Substitutions in an antibody Fv against an EthD domain-containing protein

Target, an EthD domain-containing protein from Nocardiaceae: MEQGILYVTSRPSSREREAEYNEWYGLHLREVCAIPGFTGARRFAPVQDDGPYVAVYDIEAEDITEALAGLYAATAKEGQMQLSDSMQMDPPPTIRLLRLCGTHAVNR

Starting heavy-chain and light-chain variable domains: VH: EVKLEESGGGLVQPGGSMKLSCVASGFFSYFASINWVRQSPEKGLEWVAEISHRVRKLVTYYAESVKGRFTISSDKSKRSVYLQMNNLRAEDTGIYFCSLTILFFTYWGQGTLVTVSS VL: QAVVTQESALTTSPGETVTLTCRSSTGAIDEDNQLNWVQEKPDHLFTGLIGGVNIRNPGVPARFSGSLIGDKAALTITGAQTDDEAIYFCALYTDSQWVFGGGTKLTVL

Predicted structure:
């Protein structure tokens, strides 16, 4: 079993649509986590007003690239995933697939 | 499953016109783009034009060498992308490929040969 | 205009690890760039291998990997096979256009 994350940065299409974007993203997290291999998600808001939002999806699979292939299949089928024009697409979101390479836990 | 099929190539005289077609299942999803790329012995692989899906609109880009002569378009009912090529020149000769990108996954068709010669 | 430069040819042997590189004239290639690796086999058979610098297309064997080495993008074949003999292109998206390298002919002997 491999462990990794899908690291996604994105922005609302405008300040006026930021609330809509964040509400939509709650649905989007659930849709991605329904795909085999995705085990959870966290979203992070920028500390500064002009930074991107970050979504981090946890992945556990024998091959983490197959989980990403599942995401591709879901986005390629019309109607399978809800997309929103409240997310900026020019430029598009950035996506990175990362493999777990180290851990540390604080014992308190 | 992604399927790409180019057609419409052939022999044409300089100054002539030709329209290439690409049947592209999957382009009409939200994170999709189609690029026309041509290959010639002289120049290798050369990008020609892009059409990209931005949720509620399409954006297009062209290589400088083809601006004003080539137009990329799409027809959702036929699941097709087109490249209209006008005022063709000998240097436009090559094998033209339709390449589909969804997210980061890129797929290529078999190519269609365009020969511009007297 | 950006120029993308690749080795013109490399030779390797079955079972060896070989690394192909891709450099941009406009600066260092980083993990936020859109950079693709594409394989060409005889009769113009193009297969997408890697997108987004390091994301393998579905069905591409795990021996192919994408990475960054210094200011270049790299395609590494770990345990090369005789049918990996092909021409490999990198393509960089910059300024709303794709720029292709000249291709690297990989020979596996």
């Amino acid at each position: 079993m491999e462990q990794g994350i899908l690291y996604v940065t994105s922005r609302p299409s405008s300040r006026e649509r930021e609330a809509e974007y964040n509400e939509w993203y709650g649905l989007h997290l659930r849709e991605v986590c329904a795909i085999p291999g995705f085990t959870g998600a966290r979203r992070f808001a920028p500390v500064q007003d002009d930074g991107p939002y970050v979504a981090v999806y946890d992945i556990e699979a024998e091959d983490i690239t197959e989980a990403l292939a599942g995401l591709y299949a879901a986005t390629a089928k019309e109607g399978q995933m809800q997309l929103s024009d409240s997310m900026q697409m020019d430029p598009p979101p950035t996506i990175r697939l990362l493999r777990l390479c180290g851990t540390h836990a604080v014992n308190r | 499953e992604v399927k790409l099929e180019e057609s419409g190539g052939g022999l044409v005289q300089p100054g002539g016109s030709m329209k290439l077609s690409c049947v592209a299942s999957g382009f009409f999803s939200y994170f999709a783009s189609i690029n026309w790329v041509r290959q010639s012995p002289e120049k290798g692989l050369e990008w020609v034009a892009e059409i990209s899906h931005r949720v509620r609109k399409l954006v297009t880009y062209y290589a400088e060498s083809v601006k004003g002569r080539f137009t990329i378009s799409s027809d959702k009912s036929k699941r097709s992308v087109y490249l209209q090529m006008n005022n063709l020149r000998a240097e436009d000769t090559g094998i033209y490929f339709c390449s589909l990108t969804i997210l980061f996954f890129t797929y290529w068709g078999q190519g269609t040969l365009v020969t511009v010669s007297s | 205009q950006a120029v993308v430069t690749q080795e013109s040819a490399l030779t390797t042997s079955p079972g060896e690890t070989v690394t192909l590189t891709c450099r941009s004239s406009t600066g260092a290639i980083d993990e936020d760039n859109q950079l693709n690796w594409v394989q060409e086999k005889p009769d113009h058979l193009f297969t997408g291998l890697i997108g987004g610098v390091n994301i393998r297309n579905p069905g591409v064997p795990a021996r192919f990997s994408g990475s960054l080495i210094g200011d270049k993008a790299a395609l590494t074949i770990t345990g090369a096979q005789t049918d990996d003999e092909a021409i490999y292109f990198c393509a960089l998206y910059t300024d709303s256009q794709w720029v292709f390298g000249g291709g690297t002919k990989l020979t596996v002997l």

The target site combined helical residues (Trp24, His28 and several from Thr65 to Ala76), a strand (Thr94 to Leu97) and loop residues, mostly between Lys77 and Pro93. Numbering is sequential along each chain rather than by an antibody scheme. All structures and effects on binding were computed, not measured. Each variant was compared with its parent, the best design up to that point. The starting Fv had no reliably predicted placement on the target.

With heavy-chain L103A/F104L, predicted affinity turned out about unchanged, and the parent was kept. Both substitutions shrank hydrophobic side chains in CDR-H3. Neither design settled into a dependable pose, so there were no contacts to interpret.

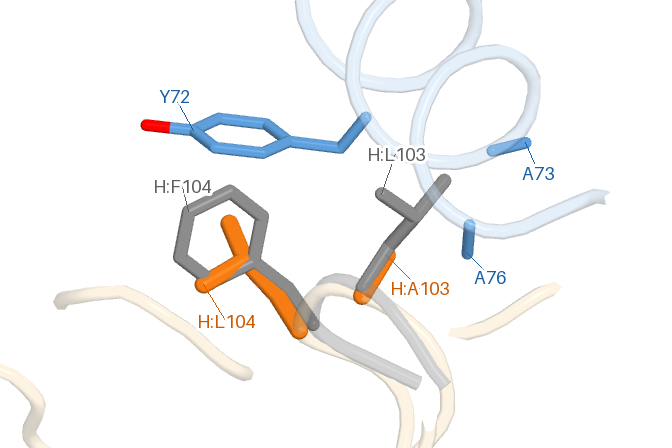
Heavy-chain L103A/F104L near target Tyr72, Ala73 and Ala76, with the old binder laid onto the new pose, old side chains gray, new ones orange and target residues blue. In every panel, a dashed line is a polar contact in that particular model; only those that persist from model to model count as bonds in the text.

With heavy-chain L103V alone, the Fv was predicted to bind more tightly, and this variant became the parent. A credible pose emerged, with Val103 against target Tyr72. A compact hydrophobic side chain suits an aromatic face, although without a reliable earlier pose its advantage over leucine could not be traced.

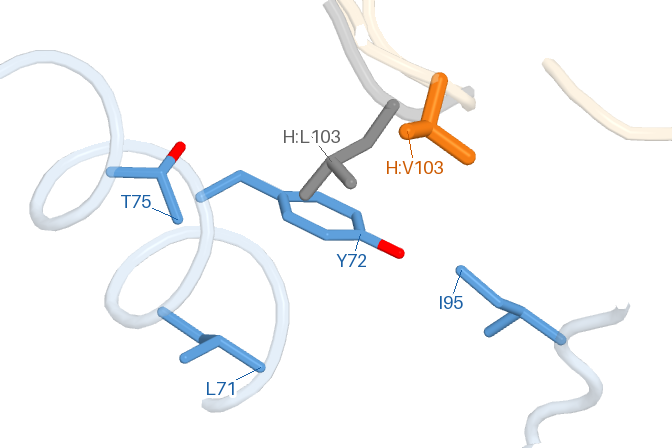
Heavy-chain L103V with target Leu71, Tyr72, Thr75 and Ile95.

Light-chain N54D left the modelled interaction essentially undisturbed and was not adopted. Neither asparagine nor aspartate at this CDR-L2 position touched the target consistently, so the added charge apparently had no partner in this pose.

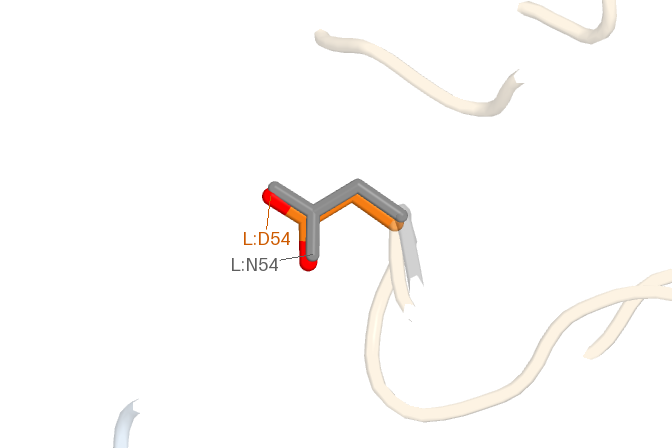
Light-chain N54D, with no target residue close enough to be drawn.

When heavy-chain F105I was combined with light-chain N54D/R56Q, predicted binding went up, and all three were carried forward. Heavy-chain Phe105 had lain across target Leu68, Ala69 and Tyr72, whereas isoleucine met only Tyr72. Light-chain Gln56 lost the arginine's faint contact with target Thr65, and light-chain Asp54 still had no steady partner.

The pose also shifted. Heavy-chain Ser29 gained a hydrogen bond to the backbone of target Thr75 and packed against Lys77 and Glu78, while other contacts disappeared, including a salt bridge from light-chain Asp32 to target Arg96. The new seating may explain the gain, but no single substitution could be credited.

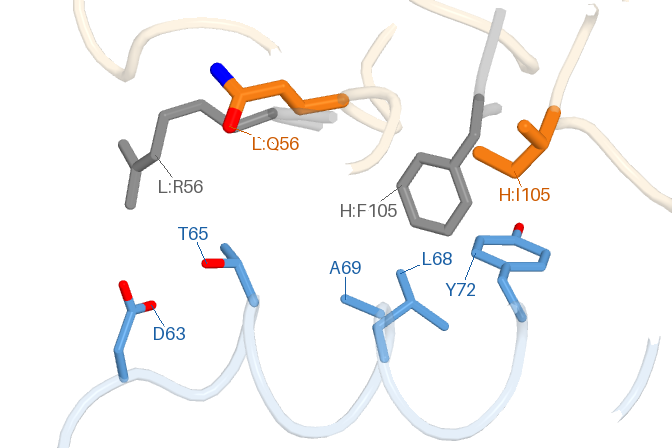
Heavy-chain F105I and light-chain R56Q with target Asp63, Thr65, Leu68, Ala69 and Tyr72.

Carrying heavy-chain S29T/F31P and light-chain P58V, the Fv formed a far weaker predicted interaction than the parent, which was retained. No dependable pose remained. In CDR-H1, Ser29 had fitted against target residues 75 to 78, and Phe31 had covered target Trp24, Leu83, Ser84, Met87 and Met89. Light-chain Pro58 had rested on target Ala69. Losing an aromatic ring from a largely hydrophobic patch was a plausible cause, though not an isolated one.

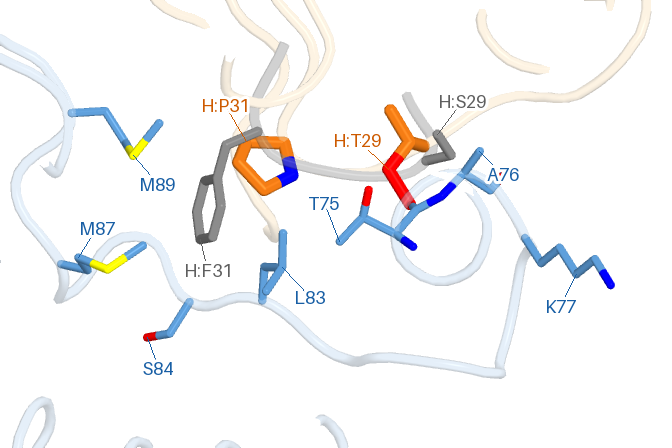
Heavy-chain S29T/F31P with target Thr75 to Lys77, Leu83, Ser84, Met87 and Met89.

Heavy-chain V55I with light-chain I55T/P58I was a large predicted regression and was discarded. The model again could not place the Fv with confidence. Heavy-chain Val55 in CDR-H2 had packed against target Leu83, Ser84 and Asp85, while light-chain Ile55 and Pro58 had met target Tyr72 and Ala69, respectively. Added bulk, a more polar side chain or the loss of proline's rigidity could each have contributed.

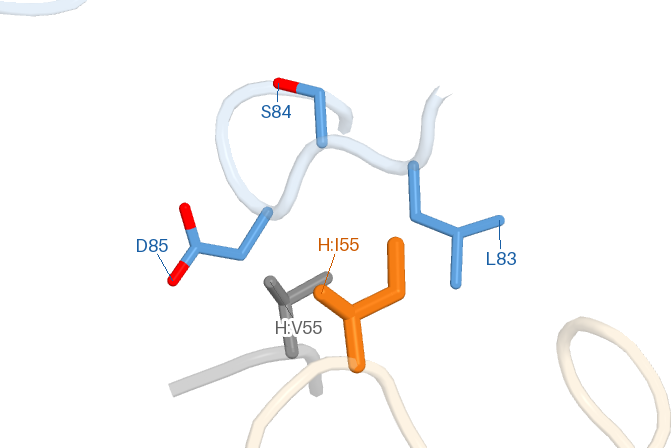
Heavy-chain V55I with target Leu83, Ser84 and Asp85.

After heavy-chain S29Q and light-chain E31Y, predicted affinity turned out much lower, so the parent stayed. The pose became uncertain. Glutamine may have been too long to reproduce serine's close hydrogen bond to the target Thr75 backbone. However, tyrosine also removed a CDR-L1 negative charge lying against target Arg96, and the effects could not be separated.

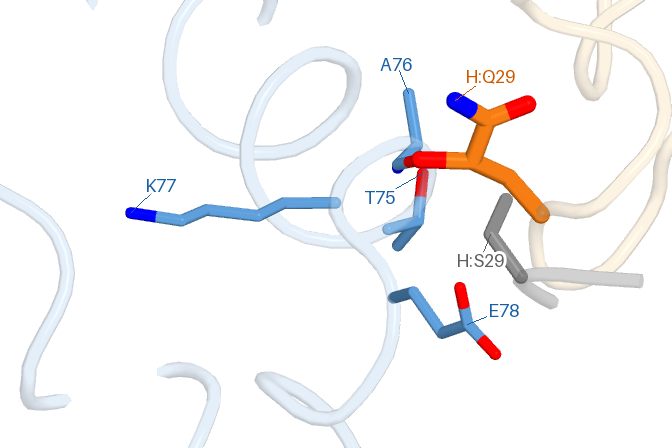
Heavy-chain S29Q with target Thr75, Ala76, Lys77 and Glu78.

With light-chain I55L, the Fv was expected to bind more tightly, and it became the new parent. Isoleucine had touched target Tyr72 on the helix, whereas leucine packed against Ile95 and Arg96 on the strand. The two side chains are equal in size, so moving the branch point farther from the backbone probably gave a better fit.

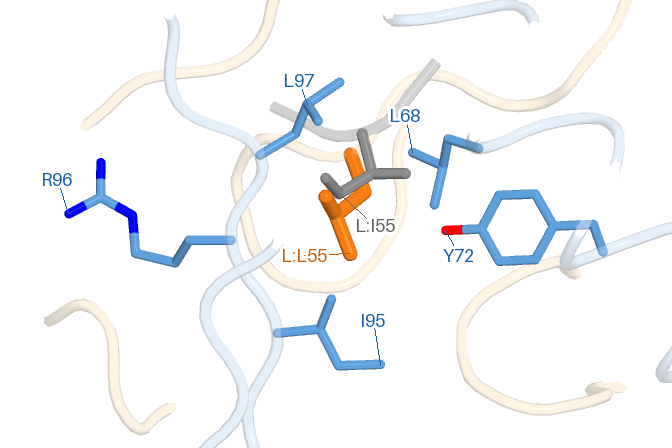
Light-chain I55L with target Leu68, Tyr72, Ile95, Arg96 and Leu97.

Heavy-chain Y30N/F31L/V55I severely undermined the modelled interaction and was dropped. No trustworthy pose survived. Heavy-chain Tyr30 had hydrogen-bonded to target His28 and packed against His28, Thr75, Met81 and Leu83, next to the patch covered by heavy-chain Phe31. Removing both rings probably left this surface poorly filled, though V55I may also have mattered.

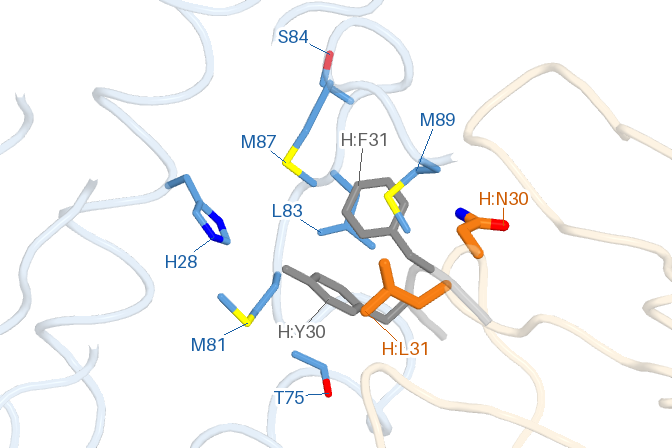
Heavy-chain Y30N/F31L with target His28, Thr75, Met81, Leu83, Ser84, Met87 and Met89.

With heavy-chain Y30N alone, predicted binding went down sharply, and the parent was kept. Asn30 hydrogen-bonded to the backbone at target Thr75 and Met81 and still touched Leu83, but it no longer reached His28. Heavy-chain Ser29 also came away from target Lys77 and Glu78, and light-chain Leu55 from target Arg96. The new hydrogen bonds evidently could not replace tyrosine's reach and broad packing.

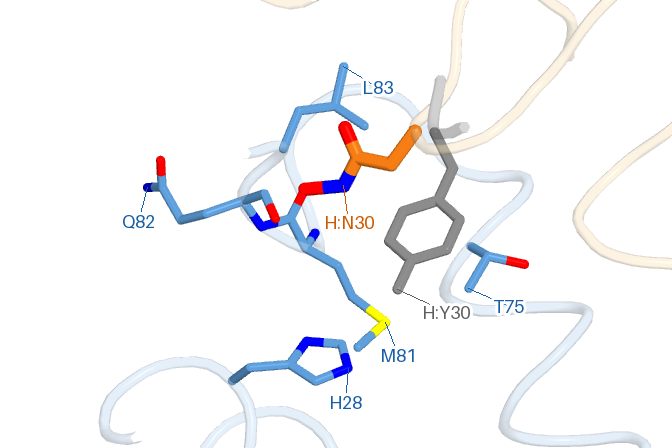
Heavy-chain Y30N with target His28, Thr75, Met81, Gln82 and Leu83.

Carrying heavy-chain F28Y, the Fv made a much weaker predicted interaction than the parent, which remained in place. Phe28 had only grazed target Glu78. Tyrosine packed against it and formed a backbone-to-backbone hydrogen bond with target Ala76, but heavy-chain Ser29 lost its packing on target Ala76, Lys77 and Glu78. Position 28 seemed to gain contacts at its neighbour's expense.

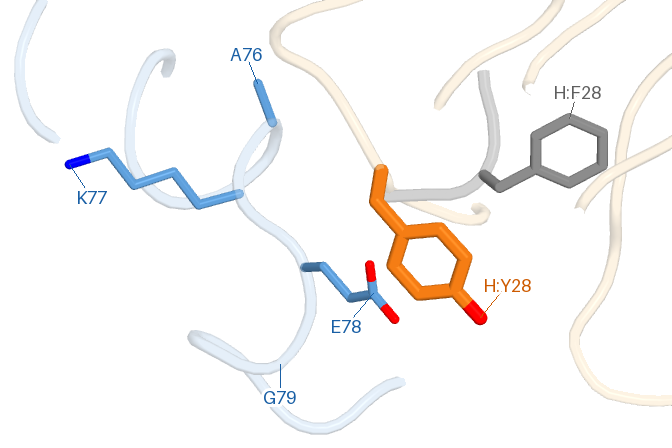
Heavy-chain F28Y with target Ala76, Lys77, Glu78 and Gly79.

Heavy-chain V103L with light-chain D32S was a predicted improvement, and both were carried forward. The restored leucine reached target Leu71 and Thr75 as well as Tyr72, although heavy-chain Ile102 lost contact with target Thr75 and Ala76. Light-chain Ser32 gave up aspartate's marginal contact with target Thr94. Meanwhile, light-chain Glu31 gained a salt bridge to target Arg96, and heavy-chain Phe104 reached target Pro92. Since valine had earlier outperformed leucine, either the altered pose now suited the longer side chain or D32S supplied the benefit.

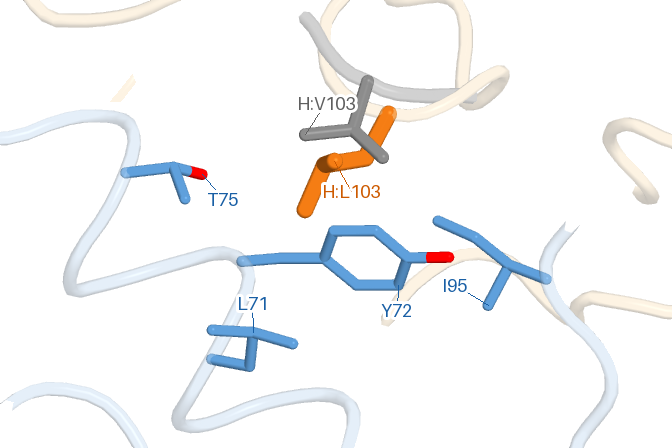
Heavy-chain V103L with target Leu71, Tyr72, Thr75 and Ile95.

Following heavy-chain G26Y/Y30L/F31V, predicted affinity turned out far lower, and the variant was set aside. Tyr26 packed on target Ala76, which glycine had only brushed. But Leu30 touched just target Leu83 and Ser84, Val31 scarcely reached target Met89, and heavy-chain Ser29 lost its packing. Hydrophobicity without the size of the rings appeared insufficient, though G26Y may have shared the blame.

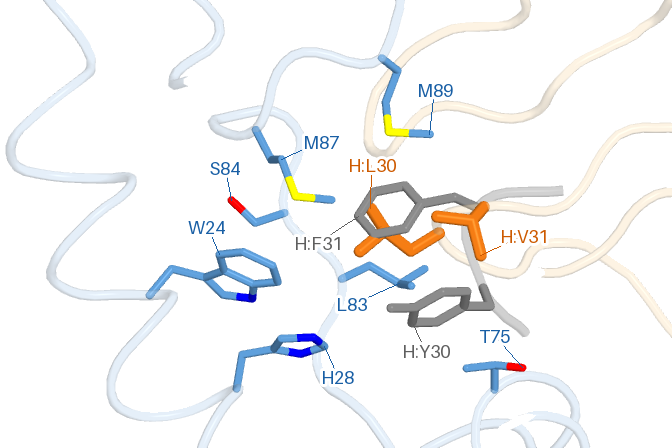
Heavy-chain Y30L/F31V with target Trp24, His28, Thr75, Leu83, Ser84, Met87 and Met89.

With heavy-chain F28Y, now on the updated parent, the Fv was predicted to bind much more loosely, and the substitution was again rejected. Where phenylalanine had just skimmed target Glu78, tyrosine lay along Thr75 to Glu78. Heavy-chain Ser29 lost its hydrogen bond to target Thr75 and its packing on Ala76 and Lys77. In both backgrounds, Tyr28 appeared to displace the serine.

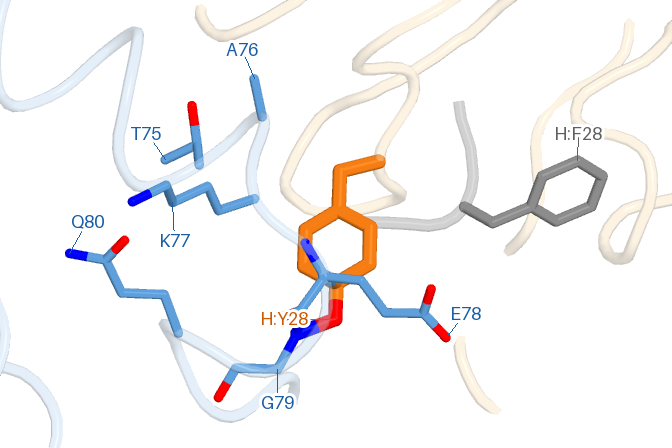
Heavy-chain F28Y with target residues Thr75 to Gln80.

Heavy-chain F104H reinforced the modelled interaction and entered the parent. Phenylalanine had packed on target Pro92, Pro93 and Ile95. Histidine kept the Ile95 contact and hydrogen-bonded to the Pro93 backbone, suggesting that a polar ring suited a spot with an accessible carbonyl. Nearby, heavy-chain Ile102 regained target Thr75, and the backbone of heavy-chain Leu103 hydrogen-bonded to target Tyr72.

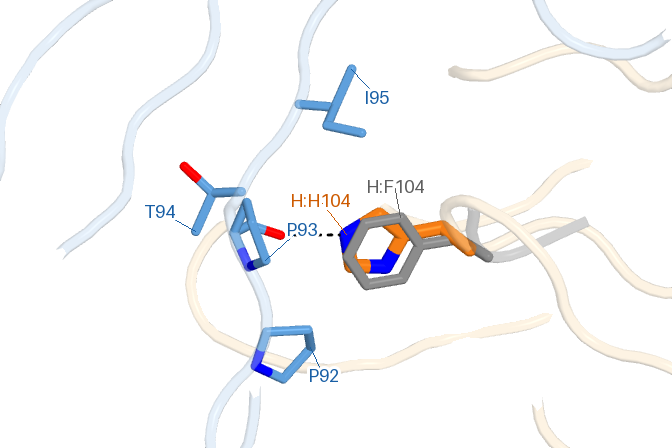
Heavy-chain F104H with target Pro92, Pro93, Thr94 and Ile95.

With heavy-chain R54N, predicted binding stayed about level, and the parent was kept. This CDR-H2 arginine had packed on target Met89 and formed a salt bridge with Asp90. Asparagine lost the bridge but touched target Asp85 as well as Met89. Either the ion pair contributed little or the new contact compensated.

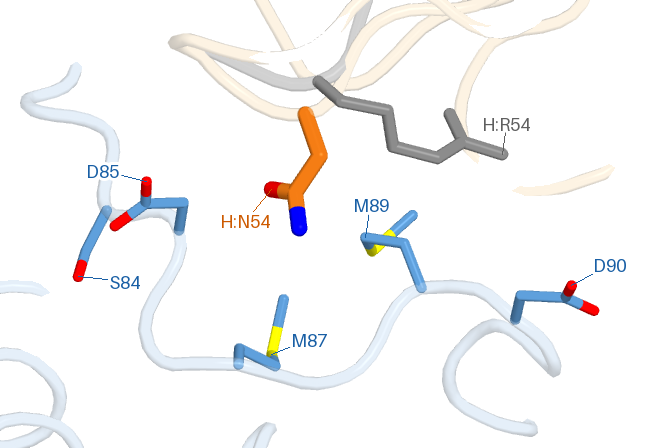
Heavy-chain R54N with target Ser84, Asp85, Met87, Met89 and Asp90.

The best design overall was therefore the F104H variant, which had a confident modelled interface and far better predicted binding than the start. It carried heavy-chain F104H/F105I and light-chain D32S/N54D/I55L/R56Q, with heavy-chain position 103 back at leucine.

Its sequences: VH: EVKLEESGGGLVQPGGSMKLSCVASGFFSYFASINWVRQSPEKGLEWVAEISHRVRKLVTYYAESVKGRFTISSDKSKRSVYLQMNNLRAEDTGIYFCSLTILHITYWGQGTLVTVSS VL: QAVVTQESALTTSPGETVTLTCRSSTGAIDESNQLNWVQEKPDHLFTGLIGGVDLQNPGVPARFSGSLIGDKAALTITGAQTDDEAIYFCALYTDSQWVFGGGTKLTVL

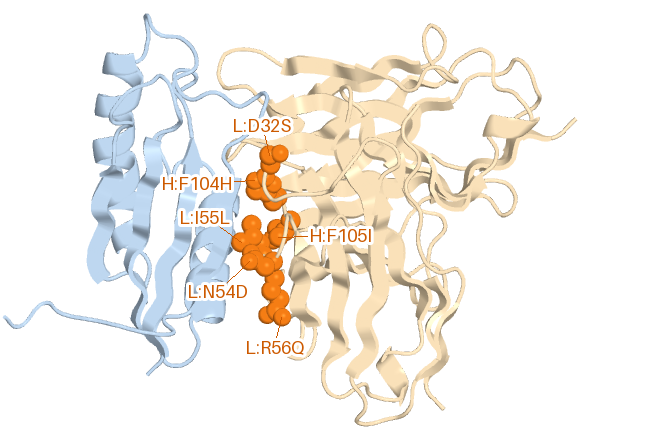
The whole final complex, with the target pale blue, the binder pale orange and side chains that differ from the start as orange spheres.

The predictions favored a CDR-H1 with heavy-chain Tyr30 reaching target His28, an aromatic ring at position 31 over target Trp24, Leu83, Met87 and Met89, and a small serine at 29 against the target Thr75 backbone. The evidence was firmest for Tyr30, since positions 29 and 31 were changed only in combinations. In CDR-H3, they favored aliphatic side chains at heavy-chain 103 and 105 against target Tyr72, and a hydrogen-bonding ring at 104 beside target Pro93. Light-chain position 55 did best as leucine against target Ile95 and Arg96.

Complementary charges completed the final model, although their individual value was not established. Light-chain Glu31 and Asp54 paired with target Arg96, heavy-chain Lys76 and Arg79 with target Glu78, and heavy-chain Arg56 with target Asp85, despite lying near target Arg17. The salt bridge to target Asp90 appeared dispensable. Above all, the predictions argued against shrinking the aromatic side chains at heavy-chain 30 and 31, and against tyrosine at heavy-chain 28, whose extra contacts came with the loss of those made by Ser29.